A nanobody against a Sphingomonas DUF6894 protein

An aspartate on one of the target's helices was the most distinctive residue of this site, with acidic neighbours nearby and a hydrophobic patch beside it. The target was a DUF6894 domain-containing protein from Sphingomonas sp. BK235, possibly just one domain of it, and the binder was a nanobody. All structures and binding outcomes here were computed, and none came from experiment.

Target sequence: MALRFFHLRGVDEVLDQTGCEVDGLDIVRSTALRAARDVMSGDVREGKLDLRLRIDVETQDGAVIYSLPFARAISLFKNAEAA

Starting nanobody: QVQLQESGGGLVQAGGSLRVSCAASGRTFSSYSFAWFRQAPGKEREFLAAMTNRDRTRYGDSVRGRFTISRDYAKNSVDLQLDGLRPEDTAVYYCAAVFSPYTLGFSFWYSYWGQGTQVTVSS

Predicted complex (target, then binder):
């Protein structure tokens, strides 16, 4: 168990001032994924998807131990661009 | 730096309505996004509704169509209208705030919390 902070960063910021006690890197990664998808699901309902954002996971002393770009939190399927 | 106080909880019959209010004190009420959560004994805190300072809203699936979040800029309050109440809506209702333009559905996003107001729905 270690205290970890899940910050939204990029073209905008929402800083986690509380932190979560998490048990290992698997929980860190799954929590960052859910956090990214939480922001995206709200934005998609407004017709918006901003992939310039990421979740940075920090220790209490500010070291970034994991970073999840929004582009890696979802899969995009589209038609191939035709000439 | 905002302080939050919920009010308006109480006992209501199933099918009834109740309005809970969140009074916000401190500077910058208009800059915060607000949300309502609830927690029943032995359960995790559940997201109900959020509203940004630009009137964008988001609702939890279990309450969509029954609950309505609104902002009163004259009173610096964020209200949740609870309609069609059921016994399973019995919980402590919490107001929360964060400086953010997003509608955020996880409790760890929120920096400021009220003490909660009890809503009890009898059958």
């Amino acid at each position: 168990m270690a205290l970890r902070f899940f910050h939204l960063r990029g073209v905008d910021e929402v800083l986690d001032q509380t932190g979560c006690e998490v048990d290992g890197l698997d929980i860190v990664r799954s929590t960052a994924l859910r956090a990214a998808r939480d922001v995206m699901s709200g934005d998609v309902r407004e017709g918006k998807l901003d992939l310039r954002l990421r979740i940075d996971v920090e220790t209490q002393d500010g070291a970034v131990i994991y970073s999840l770009p929004f582009a890696r939190a979802i899969s995009l399927f589209k038609n191939a661009e035709a000439a | 730096q905002v302080q939050l106080q919920e009010s308006g909880g109480g006992l209501v019959q199933a099918g009834g309505s109740l309005r809970v209010s969140c009074a916000a004190s401190g500077r910058t009420f208009s800059s915060y996004s607000f949300a309502w959560f609830r927690q029943a004994p032995g359960k995790e805190r559940e997201f109900l509704a959020a509203m940004t300072n630009r009137d964008r809203t988001r609702y939890g699936d279990s309450v969509r169509g029954r609950f309505t979040i609104s902002r009163d800029y004259a009173k610096n309050s964020v209200d949740l209208q609870l309609d069609g109440l059921r016994p399973e809506d019995t919980a402590v209702y919490y107001c929360a705030a964060v400086f953010s333009p997003y509608t955020l559905g996880f409790s760890f996003w929120y920096s400021y919390w009220g003490q909660g107001t009890q809503v009890t729905v009898s059958s």

Numbering runs sequentially along each chain, without an antibody scheme. The aspartate was target D38. In the starting model it formed a salt bridge with binder R58 in CDR2, and hydrogen bonds with W109 and the backbone of G105 and F106 in CDR3. Binder Y102, F108 and W109 covered the hydrophobic patch, which included target F6, L8, V14, A35 and V39. This design served as the initial lead.

The first mutant combined F106W and W109F in CDR3, and what they produced was far weaker predicted binding. F106 had lain against target R34, A35 and D38, and W109 against L8, V14, A35, V39 and I55. The mutant could not be placed reliably on the target, so there were no new contacts to read, and this result alone could not apportion the blame.

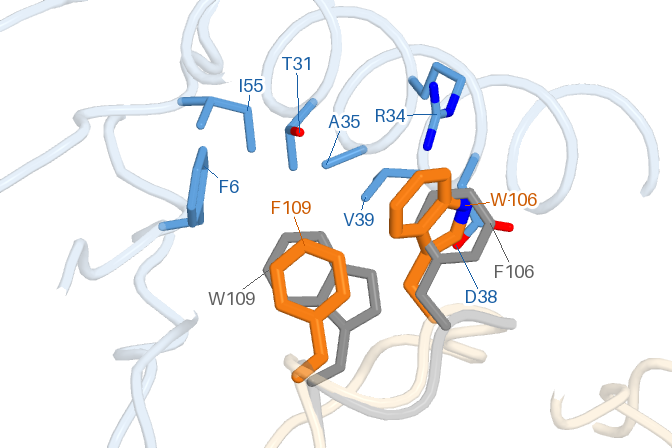
F106W and W109F near target R34, A35, D38 and V39, with old side chains gray, new ones orange and target residues blue. The close-ups each come from a single predicted structure, whose polar contacts are dashed; the text goes by what most predictions agree on, which may be fewer bonds.

The Y102L variant, also in CDR3, was predicted to bind worse. The tyrosine had packed against target L8, D12, V14, V39, D43 and L53 and hydrogen-bonded to D12. Leucine only grazed L8, V39 and D43. It was probably too short to fill the space, and it had no polar tip to offer the aspartates.

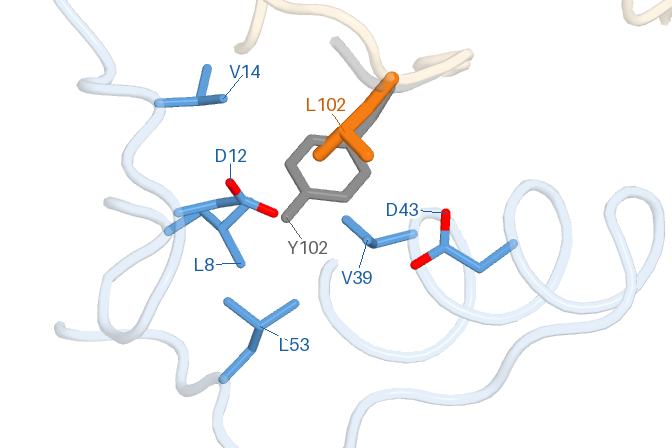
Y102L with target L8, D12, V14, V39, D43 and L53.

With S111H in CDR3, the binder engaged the target about as strongly in the model as the current lead did. Serine had only brushed target Q17, whereas histidine packed against it and hydrogen-bonded to the L15 backbone. Binder F108 picked up target D16 but lost A35, and binder S100 and Y102 came away from V14. Gains and losses may have cancelled, and the serine stayed.

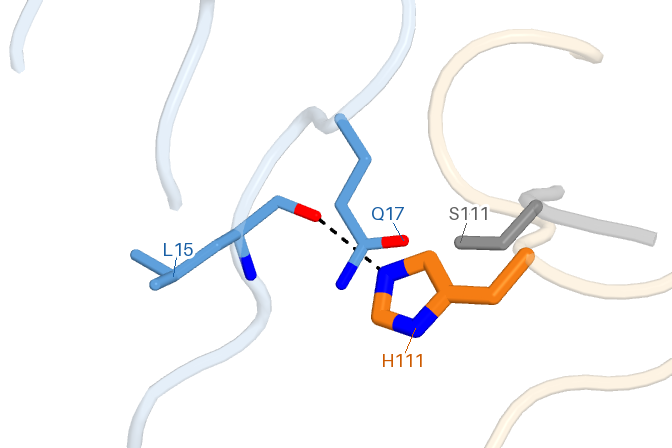
S111H beside target L15 and Q17.

Binding-wise, W109F on its own was improved in the prediction. Phenylalanine kept target L8, V14 and A35, but gave up V39, I55 and the indole's hydrogen bond to D38, while binder F108 exchanged target C20 for T31. Those thinner contacts did not explain the gain, though a smaller ring may have let the loop seat more comfortably. This mutant became the current lead, and it pointed to F106W as the likely trouble in the earlier pair.

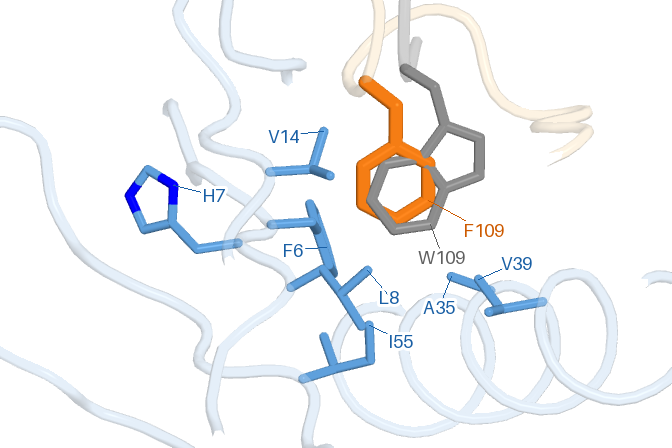
W109F among target L8, V14, A35, V39 and I55.

The predicted outcome of L104F with F106M, both in CDR3, was a loss of binding. Leucine had made glancing contact with target V14, D38 and V39, and phenylalanine packed against L8, V14 and V39. Methionine kept the old partners of position 106, R34, A35 and D38. Binder F109 lost target V14, which suggested crowding, but neither substitution could yet be singled out.

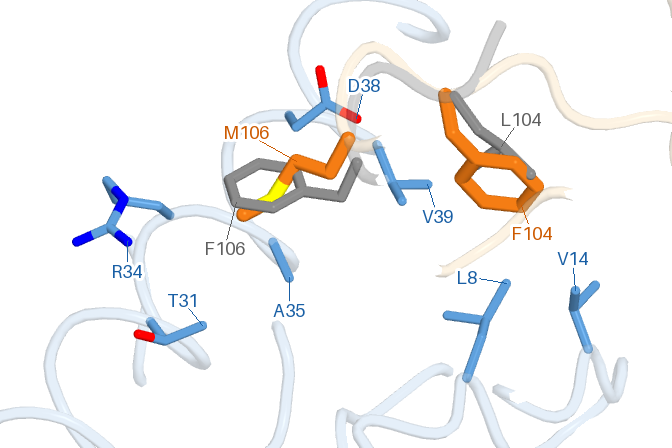
L104F and F106M near target L8, V14, R34, A35, D38 and V39.

What F106N produced was much weaker predicted binding. The ring had rested on the target helix at R34, A35 and D38, and with asparagine no dependable binding arrangement emerged. A short polar amide was probably a poor cover for the A35 methyl and the aliphatic stem of R34.

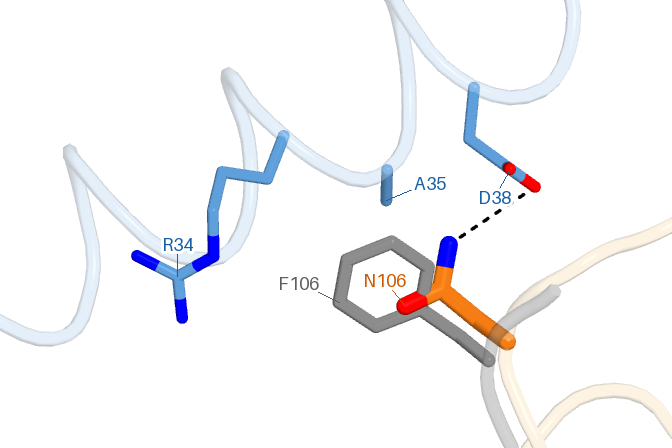
F106N against target R34, A35 and D38.

The variant carrying S100E and F108W in CDR3 was expected to bind far worse. S100 had just reached target V14, and F108 had sat among F6, D16, T31 and A35. The modelling settled on no convincing complex. An added negative charge near an acidic surface could have been responsible, as could an oversized ring, and the two were not tested apart.

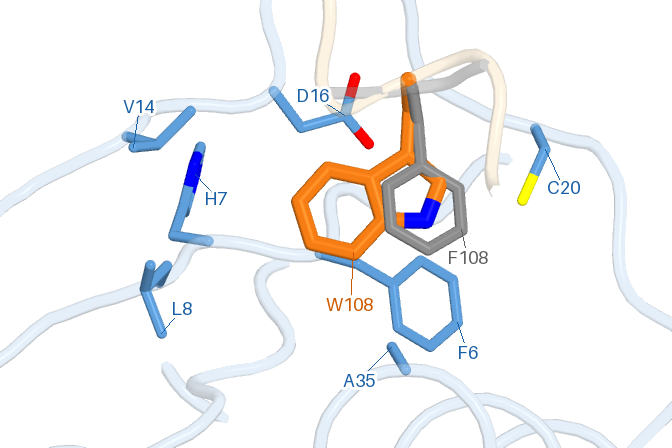
F108W, with the variant laid onto the earlier design's pose, near target F6, L8, V14, D16, C20 and A35.

With R54D in CDR2, the modelled binder engaged the target about as strongly as the current lead did. Neither side chain made lasting contact with the target, which presumably explained why even a charge reversal mattered so little. The arginine was retained.

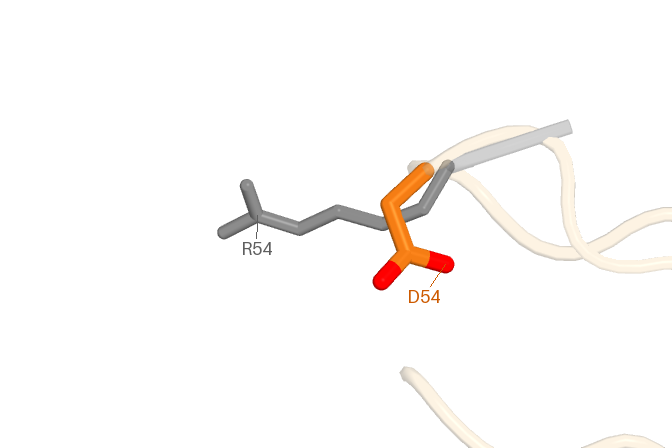
R54D, with no target residue close enough to be drawn.

Binding-wise, L104F by itself was predicted to be impaired. The ring again replaced leucine's light touches with packing against target L8, V14 and V39, so the contacts gave no clear reason for the decline. This substitution was evidently enough to hurt without F106M, and more packing did not guarantee a better design.

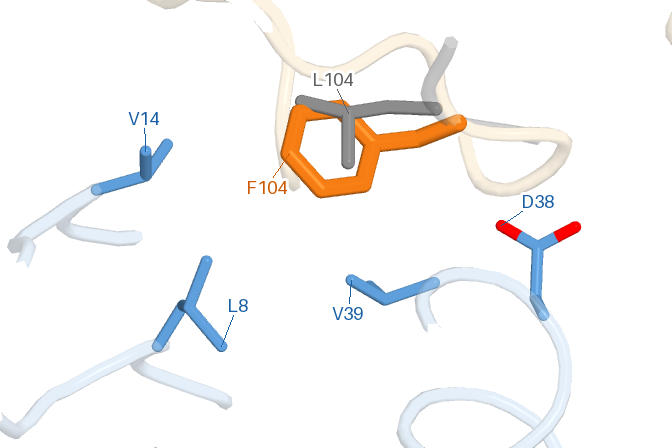
L104F with target L8, V14, D38 and V39.

The computed outcome of T52N in CDR2 together with F106M was a gain in binding. Threonine had made no stable target contact, but asparagine hydrogen-bonded to target E46, while binder R56 lost a salt bridge to that glutamate. Methionine covered R34, A35 and D38 as phenylalanine had, and binder F109 now reached target V39. A new polar contact and a more pliable hydrophobic side chain were both plausible contributors, but neither was isolated. Both joined W109F in the current lead.

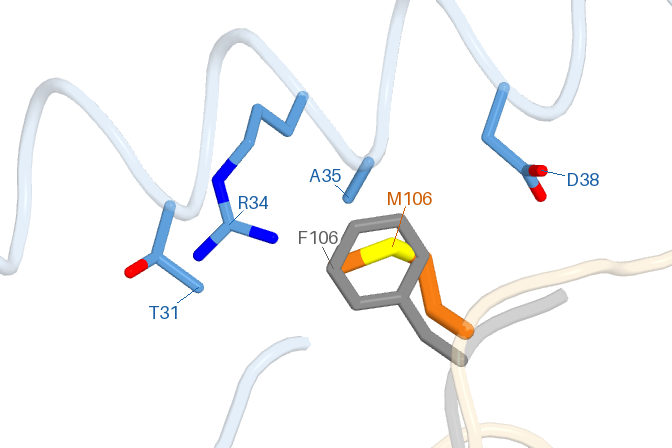
F106M beside target T31, R34, A35 and D38.

What L104Y produced was far weaker predicted binding. Where leucine had skimmed target V14, D38 and V39, tyrosine packed only against V39, and binder F109 lost V14. The larger side chain may have disturbed its neighbours without finding a partner for its hydroxyl.

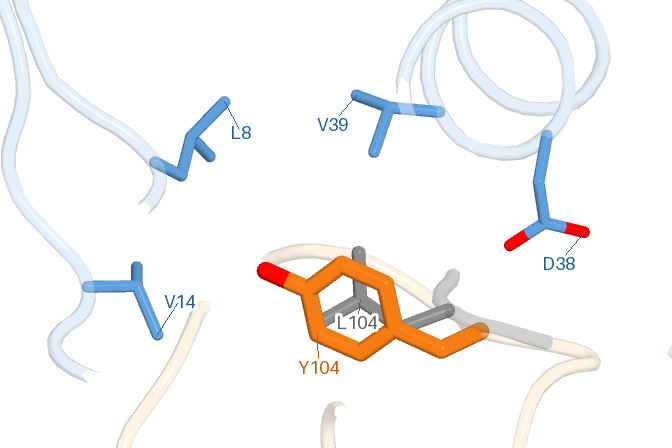
L104Y near target L8, V14, D38 and V39.

The L104R variant was predicted to bind worse than the current lead. Arginine traded leucine's light contacts for packing against target V39 and a salt bridge with D43, and binder R56 regained its salt bridge with target E46. However, binder Y102 lost target L8 and D12, including the hydrogen bond, and picked up E46. The new charge pairs seemed to come at the price of displacing that tyrosine.

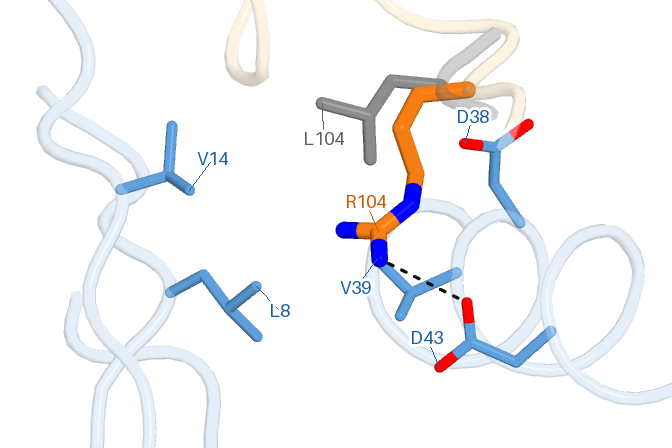
L104R with target L8, V14, D38, V39 and D43.

With Y102R, the binder engaged the target more strongly in the model than the current lead did. Arginine gave up the tyrosine's contact with target V14 but kept L8, V39 and D43, and it replaced the hydrogen bond to D12 with salt bridges to both D12 and D43. Binder L104 now packed against V14, and binder R58 hydrogen-bonded to the target D38 backbone. Arginine's long stem and charged tip appeared well matched to a hydrophobic floor flanked by aspartates. The substitution was carried into the current lead.

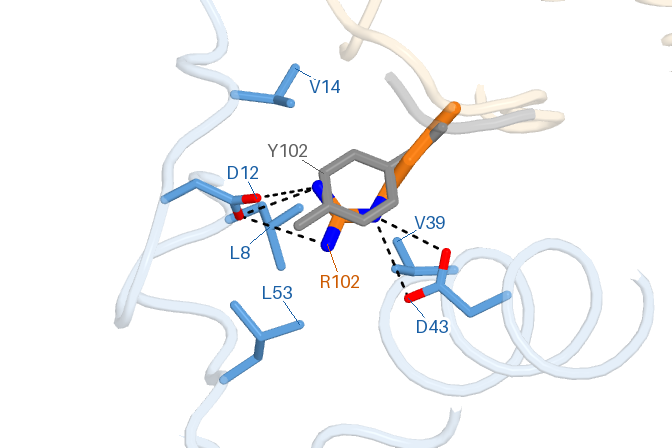
Y102R among target L8, D12, V14, V39, D43 and L53.

Binding-wise, L104F on this R102 background was essentially unchanged in the prediction. Phenylalanine kept leucine's contact with target V14 and added V39, and binder R56 formed a salt bridge with target E46. The ring had been costly beside Y102, so a flexible arginine neighbour perhaps accommodated it better. With no gain, leucine remained.

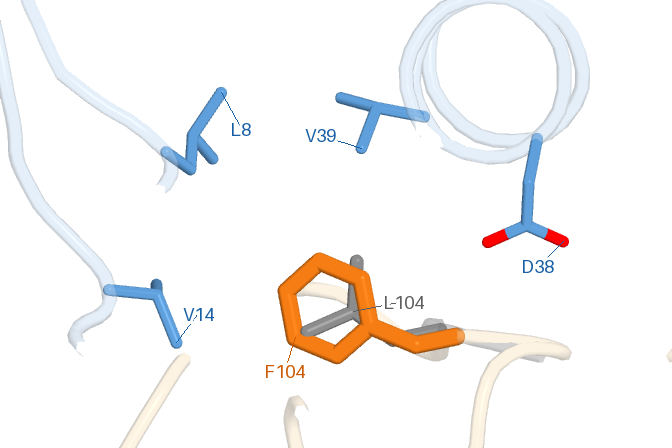
L104F beside target L8, V14, D38 and V39.

The predicted outcome of R102F with L104I was a large loss of binding. Phenylalanine packed broadly against target L8, D12, V14, V39, D43 and L53, but could form neither of arginine's salt bridges. Isoleucine left V14 and merely grazed D38, and binder F109 lost target V39. Leaving the aspartates unpaired was a likely cost, although the branched isoleucine could have shared the blame.

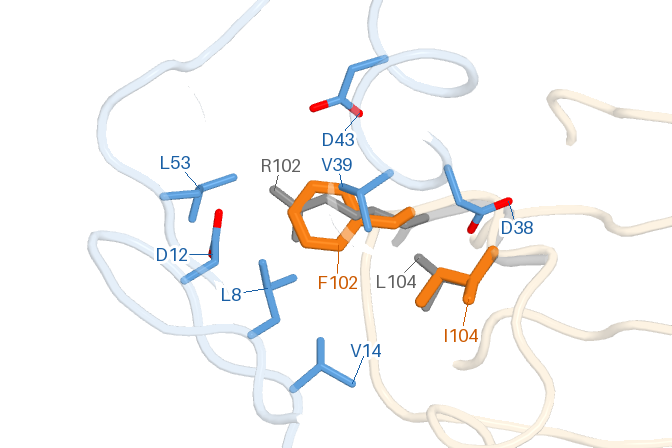
R102F and L104I near target L8, D12, V14, D38, V39, D43 and L53.

What R56L in CDR2 and T103Q in CDR3 produced together was no real change in predicted binding. Leucine packed against target E46 as arginine had, and glutamine brushed G42 and E46 where threonine had brushed only G42. These positions appeared tolerant, and neither substitution was kept.

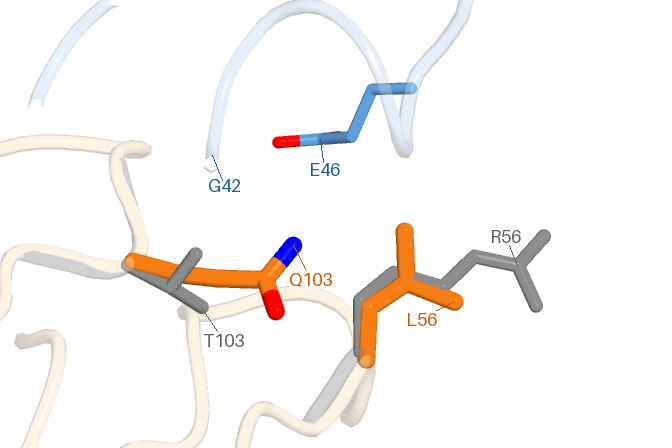
R56L and T103Q with target G42 and E46.

The best design overall carried T52N, Y102R, F106M and W109F. It was predicted to bind far better than the starting nanobody, with a confidently modelled interface.

Final nanobody: QVQLQESGGGLVQAGGSLRVSCAASGRTFSSYSFAWFRQAPGKEREFLAAMNNRDRTRYGDSVRGRFTISRDYAKNSVDLQLDGLRPEDTAVYYCAAVFSPRTLGMSFFYSYWGQGTQVTVSS

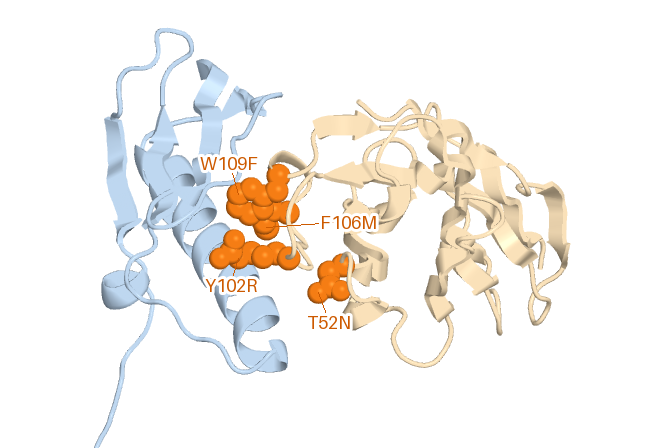
The whole final complex, with the target pale blue, the binder pale orange and the side chains that differ from the start as orange spheres.

For this target, the predictions favored a CDR3 that covered the hydrophobic patch while pairing with the acids around it. At binder position 102 that meant a long, positively charged side chain reaching target D12 and D43. Target D38 was held by binder R58 and the G105 backbone, although neither position was varied. Position 106 suited methionine or phenylalanine against the helix, and phenylalanines at 108 and 109 covered target F6, L8, V14, A35 and V39. Leucine was never bettered at 104. N52 came in with a gain, but its hydrogen bond to target E46 was not a steady feature of the final model, and the changes tried at 54, 56, 103 and 111 made little difference.

The predictions argued against a purely hydrophobic residue at 102, asparagine and probably tryptophan at 106, tyrosine or arginine at 104 (both tried beside Y102), and the combination of S100E with F108W. Extra bulk and extra contacts were no reliable guide, and a new salt bridge seemed worthwhile only when the neighbouring side chains kept their hold.